The target was a YmfL family putative regulatory protein from an unclassified Erwinia, possibly a single domain of it.

Target sequence: MVDIKATVKAMCKELAGGRSAMAAALGMNIDQFNNSLYEKKGCRFFSHSDLELMEDLSGSVLLAEYQAARKGLLAIKIPSPEEMDNVELFNIQMRADAARGLVAQAKLDAEEDGIVDRAELKHVGKQVLNYMKYTAKGLLAWAALHGAQADAIELLTARKVEGYQFAASSPRCE

Starting minibinder sequence: GKEELKELAKSVADSIKKLQKGDRYLIIVIFNSDSSDSSDSDDSKEFIKFLLDELYKLAEKGNIFVAPLNF

Computed backbone of the complex, before any changes:
């Protein structure tokens, strides 16, 4: 998710009954909900506790994914090997291709007047992170089809970082 | 100081903790290890250390997988 407003909309789509059901769960009518969503008529955006409730009701982790992305972390749902087929892999690869195109477009837009400002650079960076997310998901999906997903996860999660020593807590093993 | 870096690392880990529900997630921690010899890197190294400590604690449940990635 690129921004918090889009995240709320996505959570509503995951809930049966959509925005109306989500509004009711928050003790709001649809007009109050939309005023908060779009910050109209002096209404404040949703509180943190409201956002957490919406995520819980949606049965998703869309808020957590948004928050992780804001901190410079990528949270990638690992595709289920039992549910993976060539159609789903193709869809993930198409999303990666689209994300790559959005990186290129964001760069072109930022360069349009010959000056790349801080906000434009941030937008390009968000597109790069989104492209990396789908590329990694594509690797995990492809590996799942070939019975190699556990090996791929192990290789990606190798604990050694040059110049860094982990605390003596439990190391990760597959 | 160190307390601020620990608080930041814990805040990031708290955001990730919500992902331990149900599905498996890969968490990529992006950093630049090639510049780890820079003069500013002591706070960055401490933050990465605290962050990885917190994330690996979350990963013990088996639904979160942590991947450090040099960007």
């Amino acid at each position: 998710m690129v921004d918090i407003k889009a995240t709320v909309k996505a959570m509503c789509k995951e809930l049966a009954g959509g925005r109306s059901a989500m509004a009711a769960a928050l003790g709001m009518n649809i007009d109050q909900f939309n005023n908060s969503l779009y910050e109209k008529k002096g209404c404040r955006f949703f509180s943190h506790s409201d956002l957490e409730l919406m995520e819980d009701l949606s049965g998703s982790v869309l808020l957590a994914e948004y928050q992780a992305a804001r901190k410079g972390l990528l949270a990638i749902k690992i595709p289920s090997p039992e549910e993976m087929d060539n159609v789903e892999l193709f869809n993930i690869q198409m999303r990666a291709d689209a994300a790559r195109g959005l990186v290129a477009q964001a760069k072109l837009d930022a360069e349009e007047d010959g000056i790349v400002d801080r906000a434009e650079l941030k937008h390009v960076g968000k597109q790069v992170l989104n492209y990396m997310k789908y590329t990694a998901k594509g690797l995990l999906a492809w590996a799942a089809l070939h019975g190699a997903q556990a090996d791929a996860i192990e290789l990606l999660t190798a604990r050694k970082v040059e110049g860094y020593q982990f605390a003596a807590s439990s190391p990760r093993c597959e | 100081g160190k307390e601020e870096l620990k608080e930041l690392a814990k805040s990031v880990a708290d955001s990730i903790k919500k992902l331990q529900k149900g599905d498996r997630y890969l968490i990529i921690v992006i950093f630049n290890s090639d510049s780890s010899d820079s003069s500013d890197s002591d706070d960055s190294k401490e933050f990465i250390k605290f962050l990885l400590d917190e994330l690996y604690k979350l990963a013990e449940k088996g639904n979160i997988f942590v991947a450090p990635l040099n960007f």

All structures and changes in binding described here were predicted by computer, and none was measured experimentally.

The first design made the replacement F71Y at the binder's C-terminus, where the phenylalanine lay against target V128 and M132. Predicted binding was essentially unchanged. The more polar tyrosine kept no steady contact, suggesting that this hydrophobic patch contributed little. The starting sequence remained the baseline.

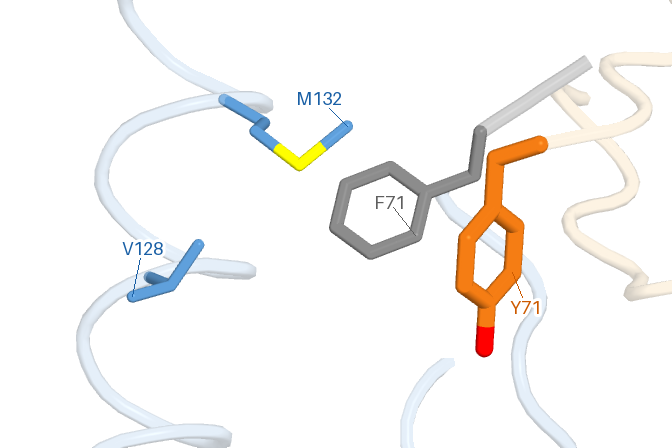
F71Y is shown with the old side chain in gray, the new one in orange, and target V128 and M132 in blue. Here and below, any dashes link polar atoms that lie close in one sampled model; only those that persist from model to model count as bonds in the text.

The next design combined F65L and P68L in the binder's second strand. F65 had rested on target I78 and I153, and P68 on target V161. The pair was predicted to impair binding severely and was dropped. Both leucines reached the same partners, but binder L26 lost target L140. Leucine may have filled the aromatic ring's space poorly, or losing proline may have loosened the backbone; the two effects could not be separated.

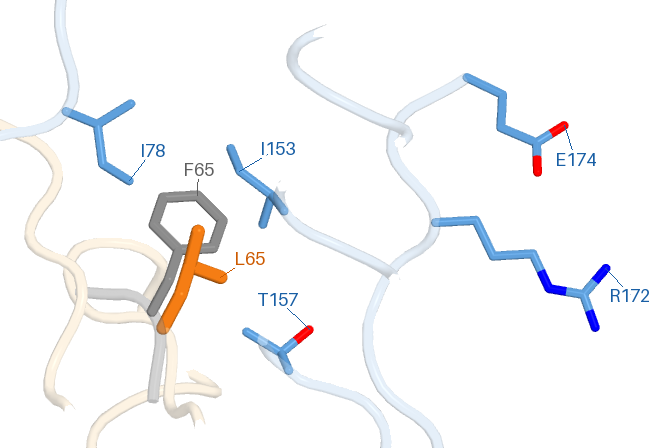
F65L is shown with nearby target residues, including I78 and I153.

R24H and Y25F came together where a binder loop enters the first strand. R24 had packed against target I78, shared a backbone hydrogen bond with it, and hydrogen-bonded to Q149. Y25 had covered target A75, I76 and K77 and hydrogen-bonded to E65. The modelled interaction got weaker, so the baseline stood. H24 kept I78 and added Y164 and F166, and F25 added V61, but the bonds to Q149 and E65 disappeared, as did binder F31's contact with V161. The extra packing apparently did not offset these losses.

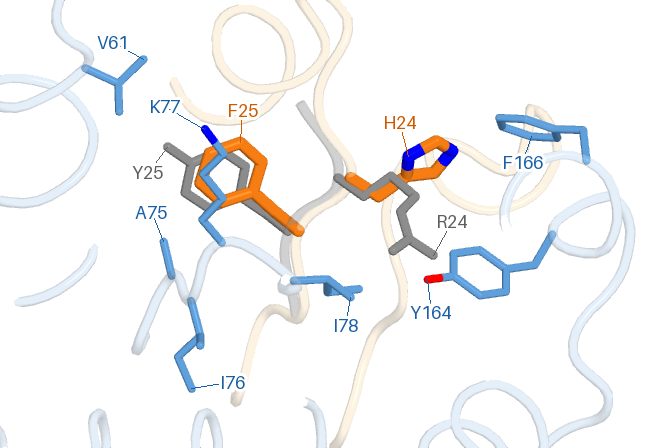
R24H and Y25F are shown among target V61, A75, I76, K77, I78, Y164 and F166.

Another design paired Y56N, in the second helix, with the terminal F71L. Y56 had leaned on target F166, and F71 on V128 and M132. The predicted effect was positive, and this design became the baseline. N56 only brushed target Q165, and L71 had no stable partner. These contacts did not explain the gain, and neither replacement could be credited alone.

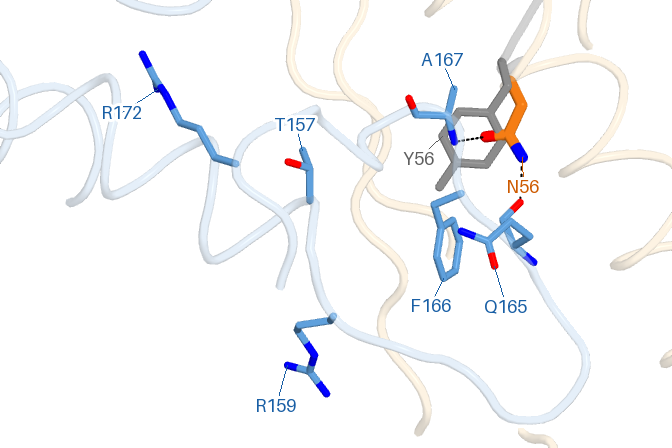
Y56N is shown near target Q165, F166 and their neighbors.

P68V altered the second-strand proline, which in the new baseline touched target R159 and V161. Predicted binding was reduced, and the proline stayed. Valine kept V161 and exchanged R159 for F166. Since leucine here had also been part of a weaker design, proline's compact ring and restricted backbone probably suited this spot better than a branched side chain.

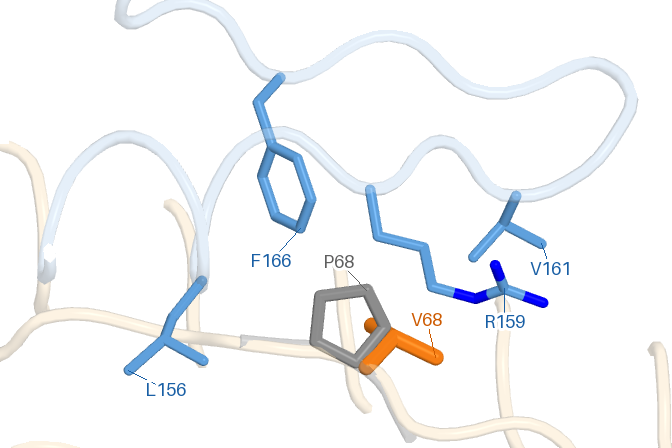
P68V is shown with target L156, R159, V161 and F166.

K21H and Y25V followed. K21, in the loop after the first helix, had formed a salt bridge with target D56, while Y25 had spread across target V61, A75, I76 and K77. This design was expected to reduce affinity sharply and was discarded. H21 held no steady contact, and V25 only grazed A75, I76 and I78, although binder S15 and L51 picked up target A64 and L73, respectively. Losing the charge pair, the broad aromatic surface, or both could account for the drop.

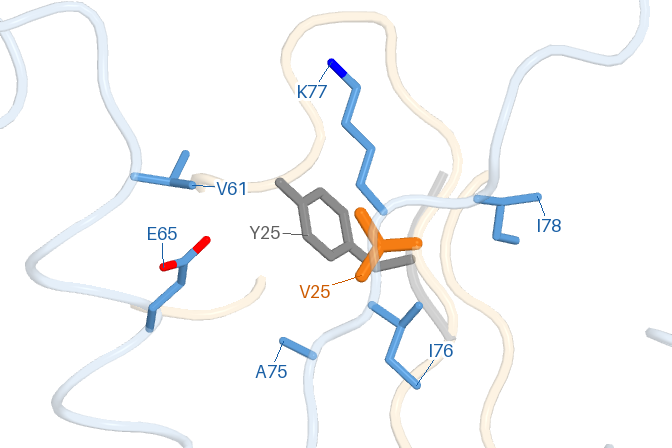
Y25V is shown with target V61, E65 and A75 through I78.

The next design joined K49M in the second helix with V66S in the second strand. Both old residues were marginal, K49 skimming target Y164 and V66 skimming T157. The pair was predicted to impair binding and was not kept. The new side chains remained peripheral, and binder V12 lost target L73. The cause was unclear, though serine favors a strand less than valine does.

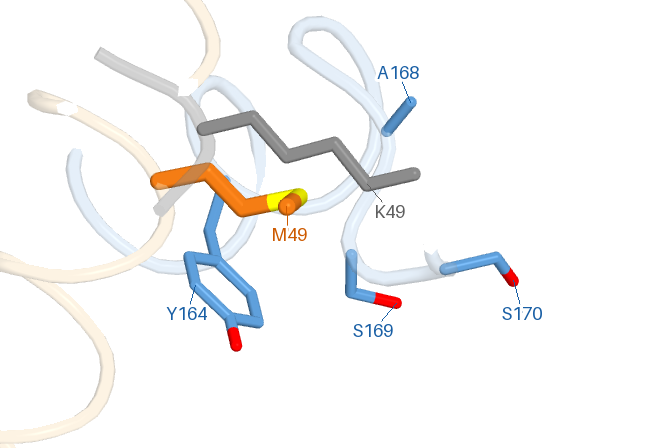
K49M is shown near target Y164, A168, S169 and S170.

V66Y then replaced the same valine, with its faint contact to target T157, on its own. The predicted effect was negative, leaving the baseline in place. Yet Y66 packed on target A158 and made a backbone hydrogen bond to it, binder P68 also reached A158, and binder I30 gained a backbone bond to G72. More contacts thus did not mean better predicted binding. Both results at this position were consistent with the β-branched valine supporting the binder's own strand.

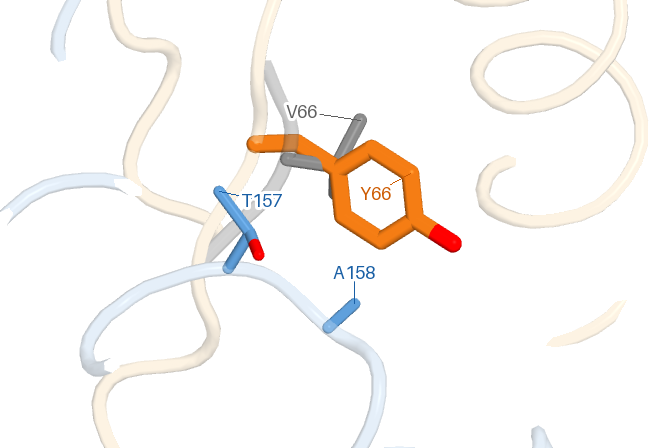
V66Y is shown beside target T157 and A158.

L26F and V29A both fell in the first strand. L26 had made a backbone hydrogen bond to target I76 and nestled among I76, I78 and L140, while V29 had rested on L73. Predicted binding stayed about the same, and so did the baseline. F26 kept its partners and added L156, whereas A29 hardly reached G72 and L73. Elsewhere, binder I30 bonded to G72 and L55 met L73, but V12 lost L73 and I28 lost its packing on L74. Gains and losses may have cancelled.

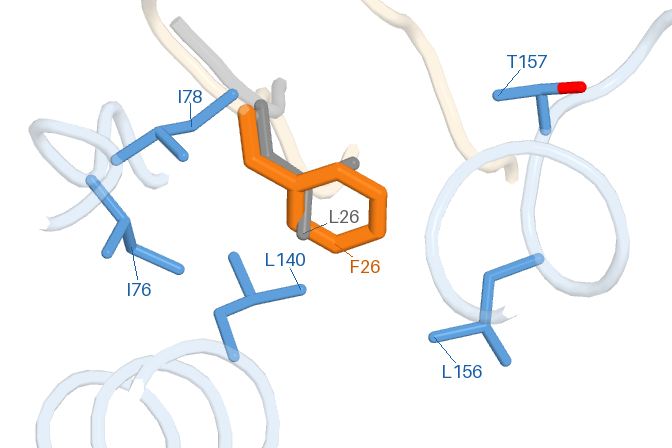
L26F is shown with target I76, I78, L140, L156 and T157.

L19I, in the first helix, was tested with R24K. L19 had touched target V61 and A64, and R24 had engaged I78 and Q149. The modelled interaction weakened, and neither replacement was retained. I19 kept the same partners and K24 still held I78, but the Q149 hydrogen bond vanished. Binder Y25 also lost V61, while I30 gained the G72 backbone bond. Both designs lacking R24 had lost Q149, hinting that arginine's long reach and guanidinium group mattered, though neither isolated it.

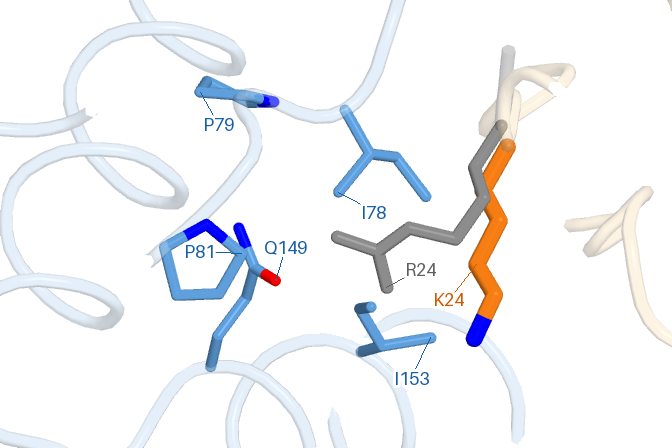
R24K is shown with target I78, Q149 and neighboring residues.

S15I changed a first-helix serine that made only glancing contact with target A64 and Q67. It was expected to enhance affinity, and it entered the baseline. Isoleucine packed against A64, Q67 and A68. Small alanines leave room on a helix surface, and the larger hydrophobic side chain likely filled space that serine had left open.

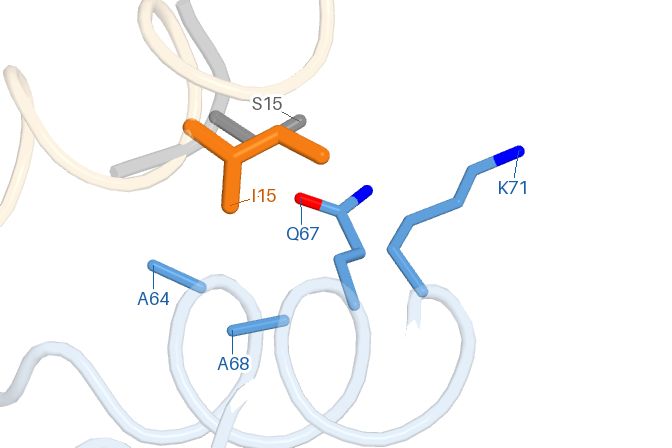
S15I is shown facing target A64, Q67, A68 and K71.

I30P in the first strand came with S41A in the second helix. In this baseline, I30 had a backbone hydrogen bond to target G72 and packed on L74 and L129, whereas S41 had no lasting target contact. Predicted binding was improved, and both replacements were carried forward. P30 only brushed G72 and L73, and A41 stayed off the interface. The contacts offered no explanation. Proline might have stiffened the strand near its end, or alanine might have stabilized the helix.

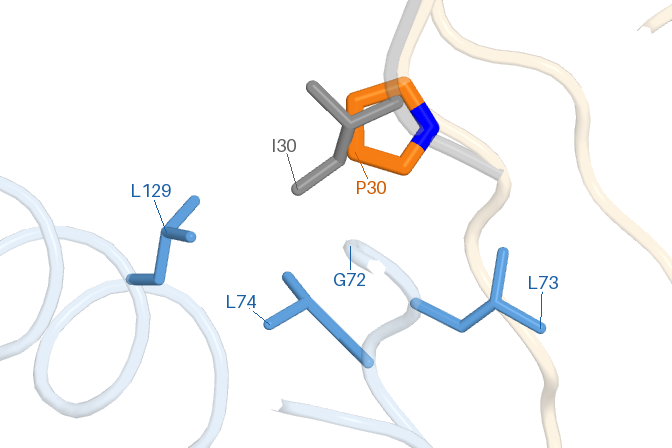
I30P is shown with target G72, L73, L74 and L129.

I27W replaced a first-strand isoleucine that sat against target L73 and A75. The predicted effect was strongly negative, and the baseline was retained. The binder could no longer be placed reliably on the target, so no new contacts could be read. The bulky indole probably did not fit where the binder and target strands ran close together.

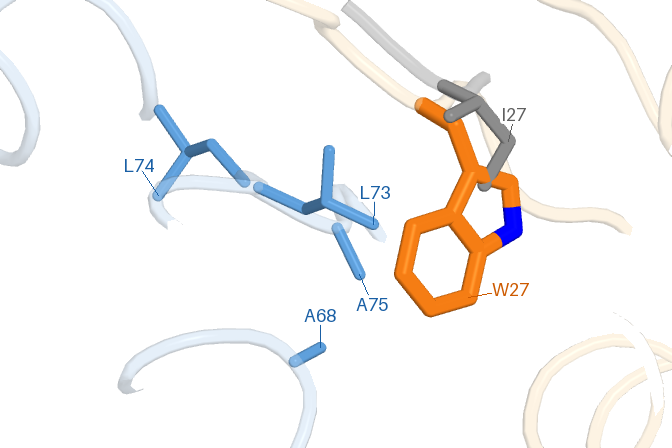
I27W is shown with target A68, L73, L74 and A75.

D53M exchanged a second-helix aspartate that hydrogen-bonded to target Y164. Predicted binding hardly moved, and the aspartate stayed. Methionine found no consistent partner, which suggested that the bond was dispensable, as polar contacts often are when water can substitute.

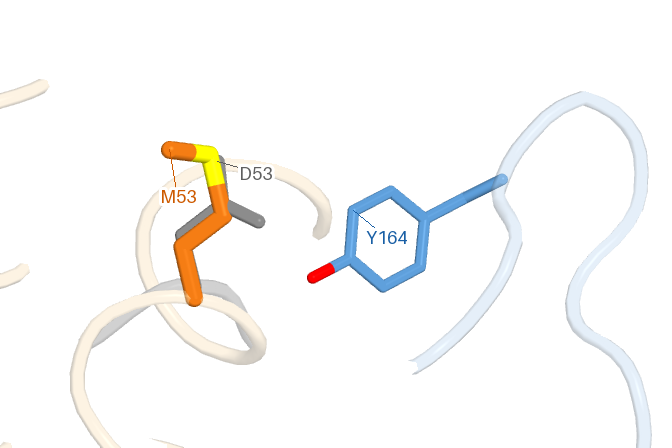
D53M is shown beside target Y164.

L26I and I28V were combined in the first strand. L26 had packed on target I76, I78 and L140, and I28 on L74 and I76; their backbones bonded to I76 and L74, respectively. The modelled interaction was about as strong as before, so the baseline held. Both backbone bonds survived. The two side chains lost I76, but I26 added L156 and T157, while binder A67 shifted from L156 to T157. This face of the strand seemed tolerant of modest hydrophobic changes.

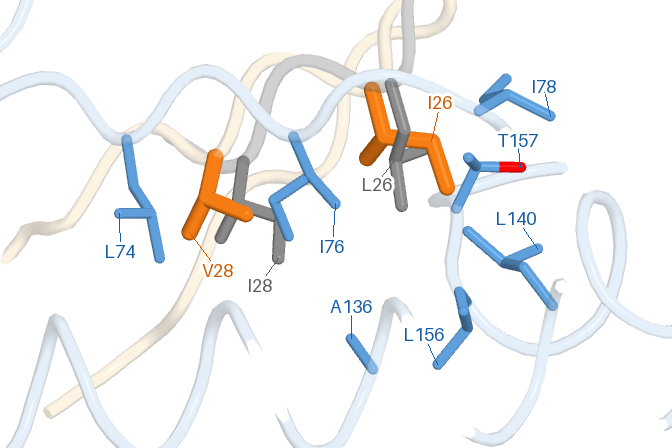
L26I and I28V are shown with target L74, I76, I78, L140, L156 and T157.

I15V was paired with V29E. In the first helix, I15 had covered target A64, Q67, A68 and K71, and in the first strand, V29 had touched L73. The design was predicted to impair binding greatly and was set aside. Its position on the target was too uncertain to assign contacts. A carboxylate against hydrophobic L73 was a plausible cause, since a design with alanine there had been tolerated, but the shorter side chain at 15 may also have contributed.

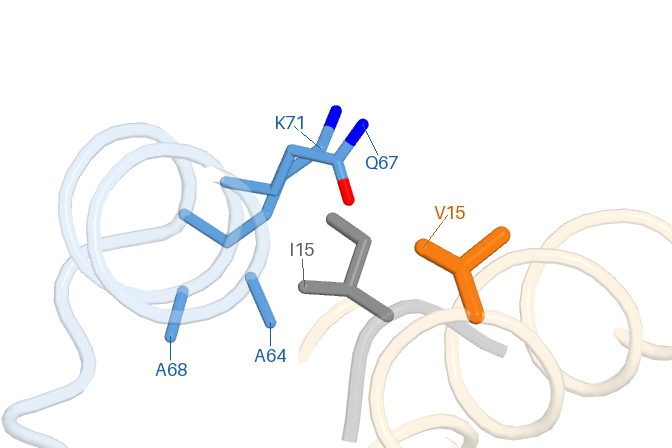
I15V is shown facing target A64, Q67, A68 and K71.

The best design overall carried S15I, I30P, S41A, Y56N and F71L. Its predicted binding was far better than that of the starting minibinder, and its interface was modelled with confidence.

Final sequence: GKEELKELAKSVADIIKKLQKGDRYLIIVPFNSDSSDSSDADDSKEFIKFLLDELNKLAEKGNIFVAPLNL

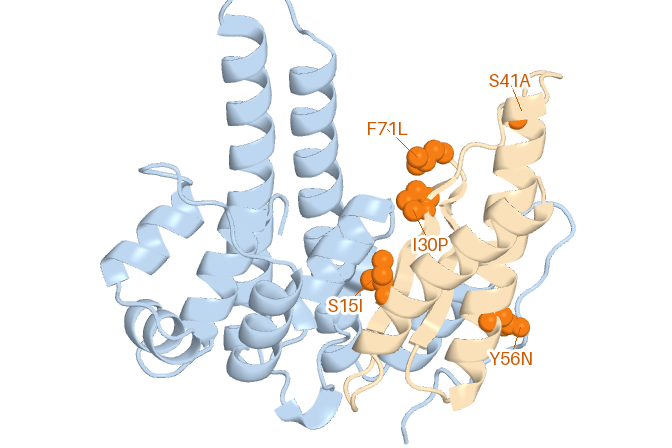
The final complex is shown with the target in pale blue, the binder in pale orange, and side chains that differ from the start as orange spheres.

For this target, the predictions favored a binder strand paired through its backbone with target L74, I76 and I78. Binder positions 26 and 28 suited hydrophobic side chains, with some freedom of shape. Around target L73, the preference was for modest nonpolar residues, isoleucine at binder 27 and valine at 29. Against the target helix bearing V61, A64 and A68, isoleucine at binder 15 gave the only predicted gain traceable to a single replacement, alongside the retained L19.

The predictions also favored keeping binder P68 against target V161, and V66 beside the interface. On the less certain evidence of paired replacements, they supported binder R24 reaching target Q149, Y25 spanning V61, E65 and A75 through K77, and F65 over I78 and I153. Target contacts from binder positions 30, 53, 56 and 71 appeared dispensable. The changes to avoid were tryptophan bulk at 27, tyrosine at 66, valine at 68 and, more tentatively, a small side chain at 25 or a negative charge at 29.